Designing a helical minibinder against a PTS subunit IIA

A binder for this site has to cover exposed hydrocarbon on a helical surface while accommodating the charged and hydroxyl-bearing side chains around it, which are costly to strip of water. The target is the PTS lactose/cellobiose transporter subunit IIA from Bacillota, and the design is an 81-residue minibinder.

Target sequence: MTDKNVKNNKNETSVDDAKYLTAFQVISTAGDARSSAMEATKKAREFKFNEAEDLLKEANETLIKSHNIQTSLLTDEANGKKNDINIILIHALDHLTMATMAIDDAKEFISLYKMIYDLKNK

Starting binder sequence: LAEALEEIYQQLEREFRVVKDPSDGNIGVLYIRFVQKQLDASTDPEERRKLREIIRRLKRVLRDVYGDNPSLPAVQALISQ

Backbone model:
């Protein structure tokens, strides 16, 4: 009989911590992307379009990190791996959706403010 | 570990201060509890110092953003400690 059986409890605790860390990473990266998109809209309102586009690019790059985590979870499920779901992970996926919508809205606001700027300077 | 937790803290602080979504207050409480768990397990004095500072700063953020929200009793309990 080997000593491997005695160590399972420590591994389970470490696995739980890794899942919580992942959920917090999704929440924080999606939230940061949402924040950047909202700031991009504010810059576009001030007709600072280069700053707005830079912030929107930053928001998209940040959101990709959260998307990759979600895609991995879906791929794991499709391949037969069971993923434990906790309330924090569920909330993290809501943040991902909210960030995606904020980015889409910022794109439209930038376009709208550019049109307003052009009309004012004709 | 401490570097990853610091990065998460900085992203959360920015979101909390910019977005001010009331549902995020409880996420802040849960994150402080998670960092406290890592602090309790750490024996490295420099790591412990960094983790304490994350907790201290995040408590301040929760007070600044959500301190007046009566619908967040877990936040109120935490920041009154």
């Amino acid at each position: 009989m080997t000593d491997k059986n005695v160590k399972n409890n420590k591994n389970e605790t470490s696995v739980d911590d890794a899942k919580y860390l992942t959920a917090f990473q999704v929440i924080s990266t999606a939230g940061d992307a949402r924040s950047s998109a909202m700031e991009a809209t504010k810059k576009a309102r001030e007709f600072k379009f280069n700053e707005a586009e830079d912030l929107l690019k930053e928001a998209n790059e940040t959101l990709i990190k959260s998307h990759n985590i979600q895609t991995s979870l879906l791929t794991d499920e499709a391949n037969g791996k069971k993923n434990d779901i906790n309330i924090i992970l569920i909330h993290a996926l809501d943040h991902l959706t909210m960030a995606t919508m904020a980015i889409d809205d910022a794109k439209e606001f930038i376009s709208l403010y550019k049109m307003i700027y052009d009309l004012k300077n004709k | 570990l401490a570097e990853a937790l610091e990065e998460i803290y900085q992203q959360l602080e920015r979101e909390f201060r910019v977005v001010k979504d009331p549902s995020d207050g409880n996420i802040g409480v849960l994150y402080i509890r998670f960092v406290q768990k890592q602090l309790d397990a750490s024996t490295d004095p420099e790591e412990r110092r960094k983790l304490r500072e994350i907790i201290r700063r995040l408590k301040r953020v929760l007070r600044d953003v959500y301190g007046d929200n009566p619908s967040l009793p877990a936040v109120q309990a935490l920041i009154s400690q």

All the structures and binding outcomes described here are computed predictions, and none has been measured.

At the start, binder helix 1 runs along the target from F24 to S36, with binder I8, Q11 and L12 gathered around target S28 and binder R14 reaching the acidic D32 and E58. Binder helix 2 brings L30, Y31 and F34 around target F24. Both chains have an I27, and the two touch. Each candidate is made from, and compared with, the parent sequence, meaning the best design up to that point.

The first candidate combines Q11->E and L12->I in helix 1, and it ranks lower. In the parent, both residues rest against target S28, and Q11 also hydrogen-bonds to it and touches target D32. The candidate cannot be placed reliably on the target. A new carboxylate beside D32 may be repelled, though the altered branching at position 12 could also matter.

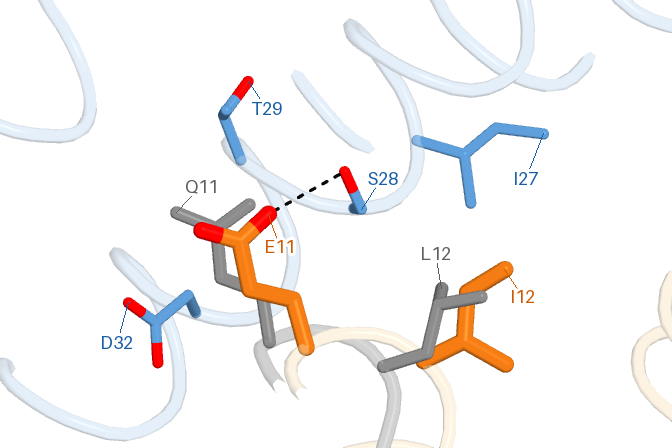
Q11->E and L12->I near target I27, S28, T29 and D32, with old side chains gray, new ones orange and target residues blue. Each close-up shows one of several predicted models, with close polar atoms joined by dashes; the text counts only contacts that most of the models share.

R14->L with F34->R is predicted to weaken binding greatly. Leucine cannot make R14's salt bridges to target D32 and E58, and arginine puts a charge where the F34 ring lies against target D17, Y20, L21 and F24. No dependable pose emerges, and either mismatch could be responsible.

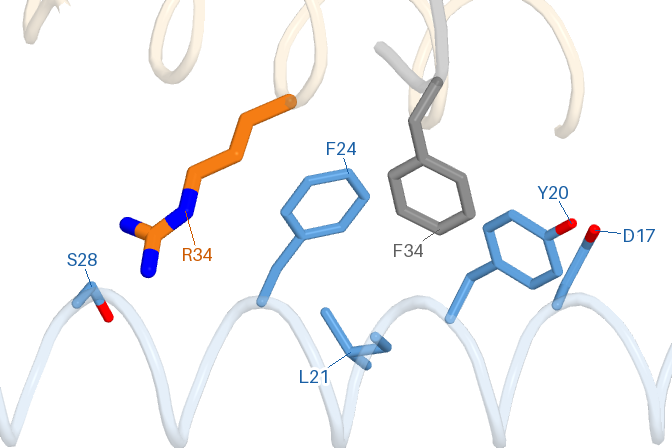
F34->R laid onto the earlier design's pose, near target D17, Y20, L21 and F24.

With Y31->F and F34->K in helix 2, predicted affinity falls sharply. Both original rings contact target F24, and the new arrangement is uncertain. Position 31 loses only a hydroxyl, so the likelier cause is exchanging the broad ring at 34 for a thin, charged chain.

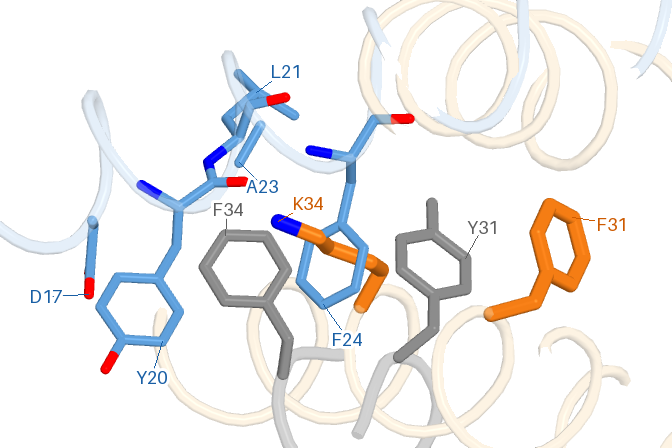
Y31->F and F34->K laid onto the earlier design's pose, near target D17, Y20, L21 and F24.

A candidate carrying E15->K, Y31->G and Q38->E ranks far lower and has no trustworthy pose. It reverses the charge over target G31, removes a ring from target F24, and introduces an acid where Q38 grazes target D17. Glycine may also loosen helix 2, but these effects cannot be separated.

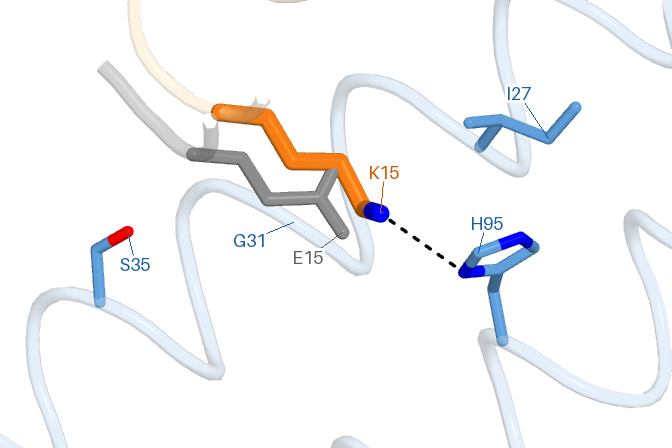
E15->K beside target I27, G31, S35 and H95.

L30->R alone is predicted to diminish binding severely. The leucine, on helix 2, sits against target F24 and I88, and with arginine there the complex is no longer modelled with confidence. This hydrophobic patch probably offers nothing to repay the burial of a charge.

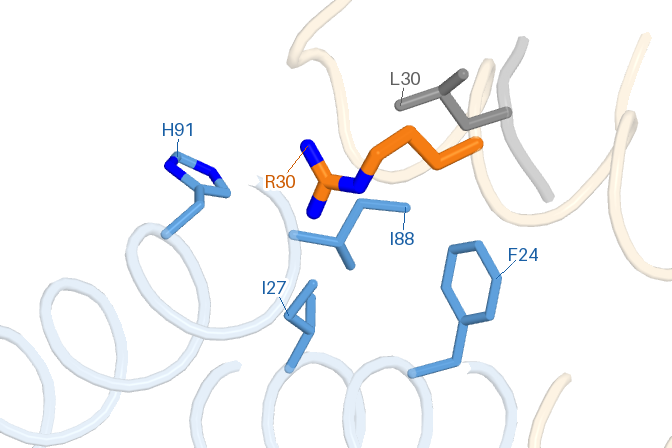
L30->R laid onto the earlier design's pose, among target F24, I27, I88 and H91.

E15->M, in helix 1, is predicted to strengthen binding. Glutamate contacts only target G31, whereas methionine covers G31 and reaches target I27 and H95. Glycine leaves an open spot on the target helix, and a flexible, nonpolar chain plausibly fills it better than a carboxylate. Binder I27 also gains contact with H95, while binder D21 loses its salt bridge to target R34. This candidate becomes the parent sequence.

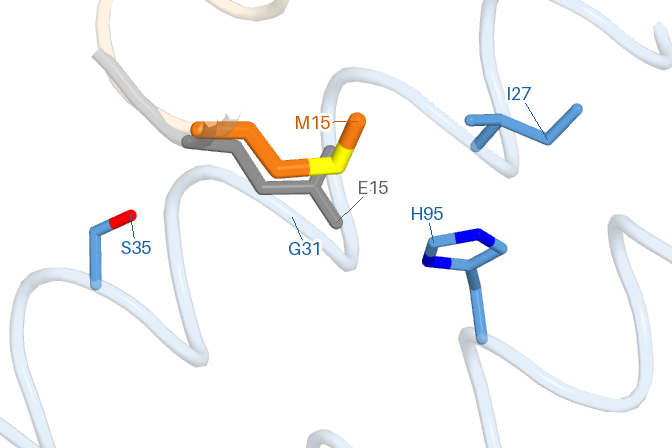
E15->M beside target I27, G31, S35 and H95.

Together, L12->H, R14->T and L30->F give what is expected to be a much weaker binder. In the parent, L12 meets target S28, R14 bonds with target D32, S36 and E39, and L30 meets target F24. The new contacts cannot be trusted. Threonine may be too short for that polar network, and either new ring may fit poorly.

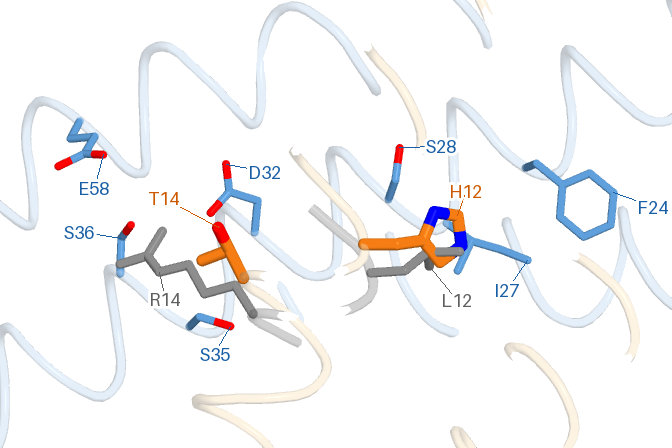
R14->T and L12->H near target I27, S28, D32, S36 and E58.

Pairing M15->T with binder I27->L makes predicted affinity fall steeply. Threonine stays on target G31 and hydrogen-bonds to its backbone, but no longer reaches target I27 or H95. The new leucine keeps target I27 and trades H91 and H95 for F24, which binder L30 stops touching. Both edits withdraw packing from H95, and the added hydrogen bond apparently does not compensate.

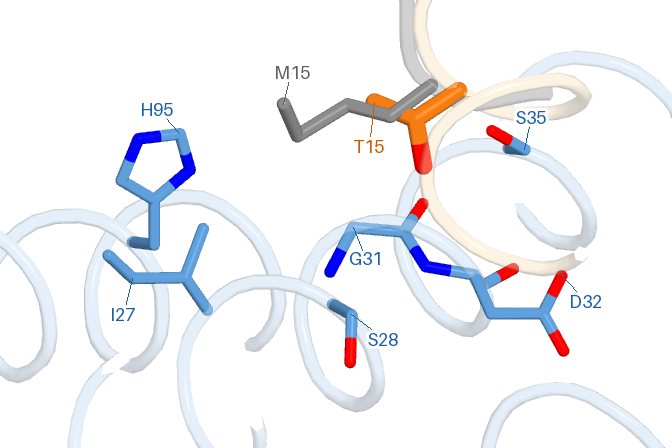
M15->T beside target I27, G31, D32 and H95.

Q11->G with S23->E is predicted to boost binding. Glycine gives up the glutamine's hydrogen bond to target S28 and most of its contact with S28, T29 and D32. On helix 2, S23 only brushes target H91, and E23 finds no lasting partner. Meanwhile, the backbone of binder I8 gains a hydrogen bond to S28, and binder L12 reaches target I27. Removing the glutamine may let helix 1 settle closer, although neither edit is tested alone. Both pass into the parent sequence.

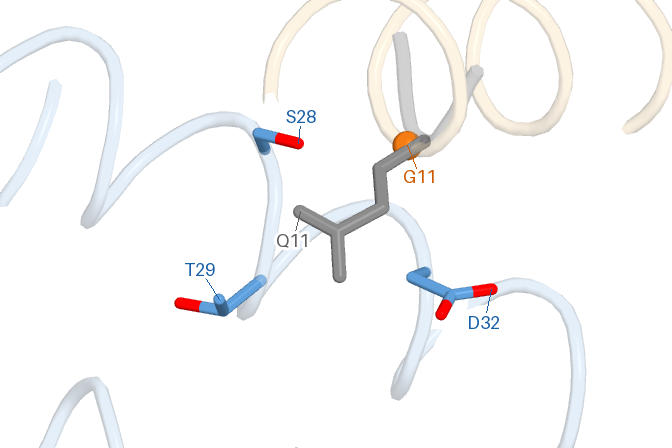
Q11->G opposite target S28, T29 and D32.

Y9->E and Y31->F leave predicted binding essentially unchanged. Position 9 on helix 1 has no persistent target contact in either form, and phenylalanine meets target F24 as tyrosine does. The hydroxyl thus looks dispensable, which points to F34->K as the trouble in the earlier pairing. Neither edit is kept.

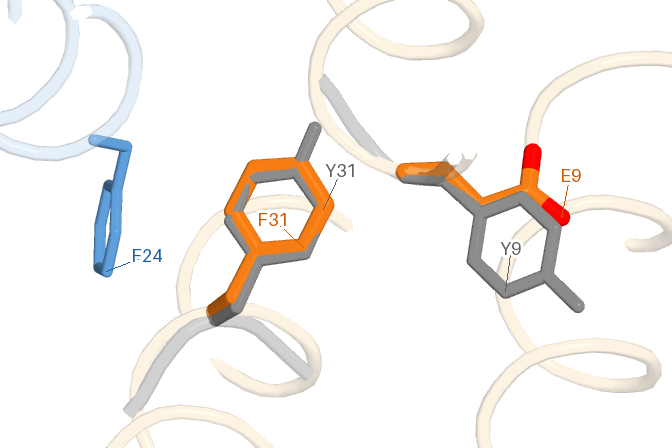
Y31->F and Y9->E, shown with target F24.

The candidate with D24->S and Q38->N, both in helix 2, ranks lower. Aspartate hydrogen-bonds to target H95, which serine scarcely reaches, while position 38 only skims target D17 before and after. Binder V18 also loses contact with target M38, although the salt bridge from binder D21 to target R34 returns. The lost bond to H95 is a plausible cause, but it is not isolated.

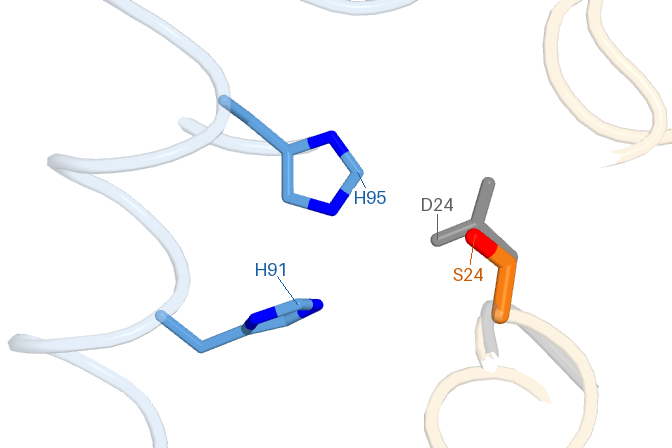
D24->S near target H91 and H95.

With I8->V, R14->H and L30->M, predicted affinity rises. Valine preserves the contacts with target F24, Q25 and S28. Histidine gives up arginine's salt bridges but hydrogen-bonds to target D32 and E39, adds a backbone hydrogen bond to S35, and stays against S35 and S36. Methionine touches both target F24 and I88, where the parent's leucine reaches only F24. A compact polar ring and a longer hydrophobic reach may each help, so the credit belongs to the set. All three edits enter the parent sequence.

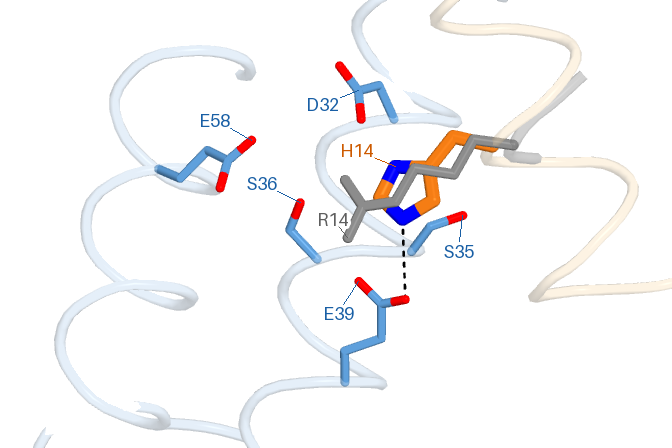
R14->H among target D32, S35, S36, E39 and E58.

Y9->R with D21->E ranks about level with the parent sequence, which is retained. Position 9 still has no regular partner. The longer acid in the binder's loop forms a salt bridge with target R34, and binder D24 gains a hydrogen bond to target H91. These additions bring no evident benefit, perhaps because water competes well for such groups.

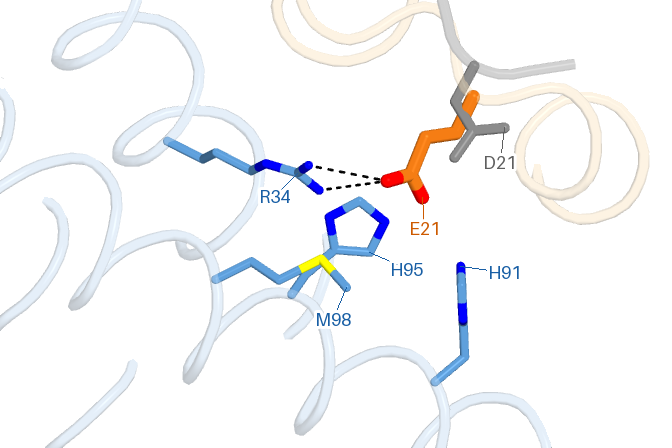
D21->E near target R34, H91, H95 and M98.

V19->L makes no appreciable difference to predicted affinity. At this end of helix 1, leucine keeps valine's contact with target R34 and adds M38. However, binder V18 loses M38 and binder H14 loses its backbone bond to target S35, so the gain and losses may cancel. Valine stays.

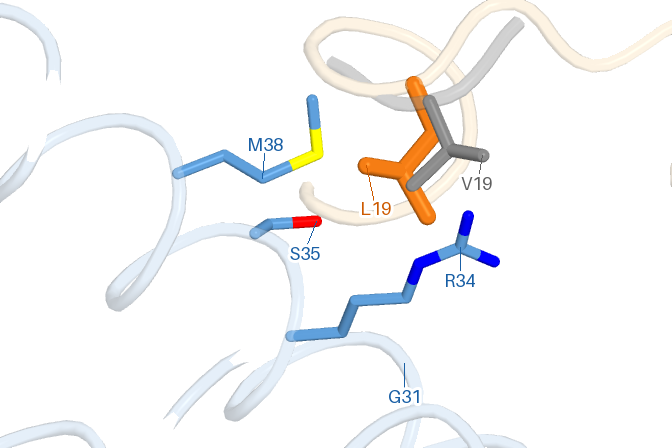
V19->L beside target G31, R34, S35 and M38.

The helix 1 edits A4->S, L5->F and L12->N are predicted to weaken binding drastically. A4 and L5 make only glancing contact with target Q25 and L21, respectively, while L12 lies against target I27 and S28. The candidate's placement is unresolved. Losing a hydrophobic side chain beside target I27 is a reasonable suspect, though the bulk at position 5 could contribute.

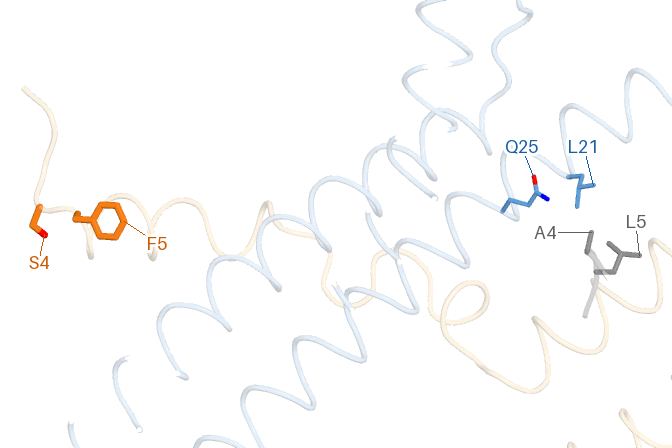
L5->F and A4->S laid onto the earlier design's pose, near target L21 and Q25.

Combining G11->Y, M15->Y and Q38->H yields a candidate that ranks far lower. Where glycine makes little contact, Y11 spreads over target S28, T29, D32 and T62 and hydrogen-bonds to K65, yet binder V8 loses both its packing and its backbone bond to S28. Y15 keeps target G31 and H95 but loses I27, and H38 touches target D17 without the hydrogen bond that Q38 now makes in the parent. The large rings may prop helix 1 away from the surface.

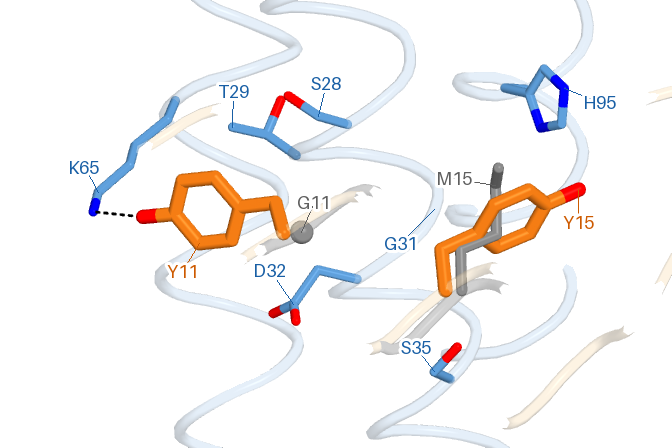
M15->Y and G11->Y near target S28, G31, D32, K65 and H95.

M15->I, binder I27->V and Q38->L are together expected to make a much weaker binder. I15 retains target I27 and G31, and V27 retains target I27 and H91 while adding F24, but both lose H95. Leucine touches target D17 without hydrogen bonding. Binder L12 also loses target S28, and binder H14 loses its bonds to target D32 and S35. Shorter reach toward H95 may again be part of the cost.

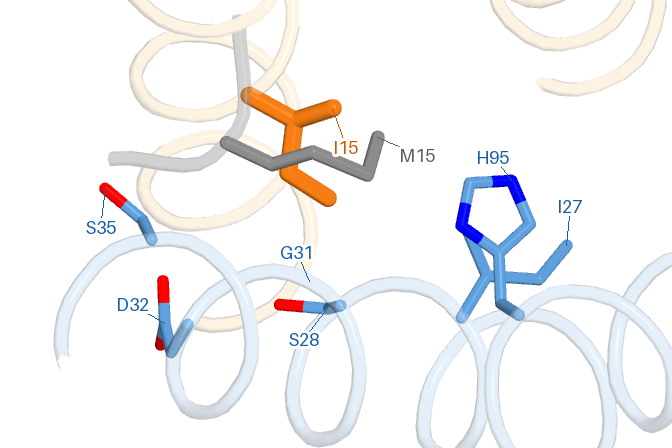
M15->I beside target I27, S28, G31 and H95.

The best design overall carries I8->V, Q11->G, R14->H, E15->M, S23->E and L30->M. It ranks far higher than the start, and its interface is predicted with confidence.

Final binder sequence: LAEALEEVYQGLEHMFRVVKDPEDGNIGVMYIRFVQKQLDASTDPEERRKLREIIRRLKRVLRDVYGDNPSLPAVQALISQ

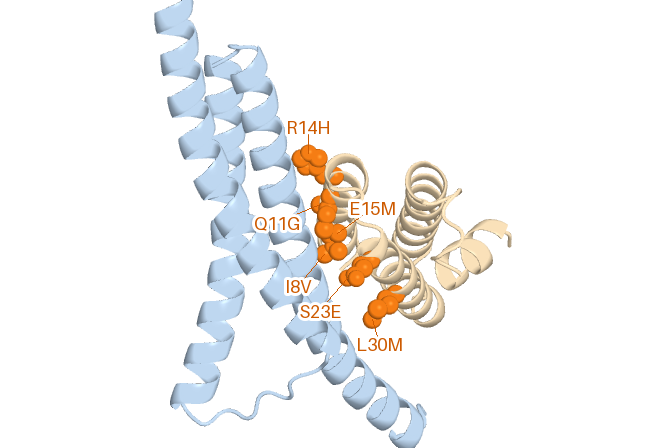
The whole final complex, with the target pale blue, the binder pale orange and side chains that differ from the start as orange spheres.

The predictions favor a binder that surrounds target F24 with hydrophobic side chains: valine or isoleucine at 8, methionine or leucine at 30, and aromatic rings at 31 and 34. They favor methionine at 15, spanning target I27, G31 and H95, supported by binder L12 and I27. Glycine at 11 appears to suit the close approach to target S28. Polar groups fit toward the edges, with binder H14 bonding to target D32 and E39, and binder K37 and Q38 meeting target D17.

The clearest thing to avoid is arginine at 30. With less certainty, since the edits come in combinations, the predictions also disfavor positive charge at 34, replacing L12 or D24, leucine or threonine at 14, branched side chains at 15, and large rings at 11 and 15. Extra peripheral contacts at 19 and 21 bring no predicted gain, so the priority is a close, nonpolar fit across target F24, I27, G31 and H95.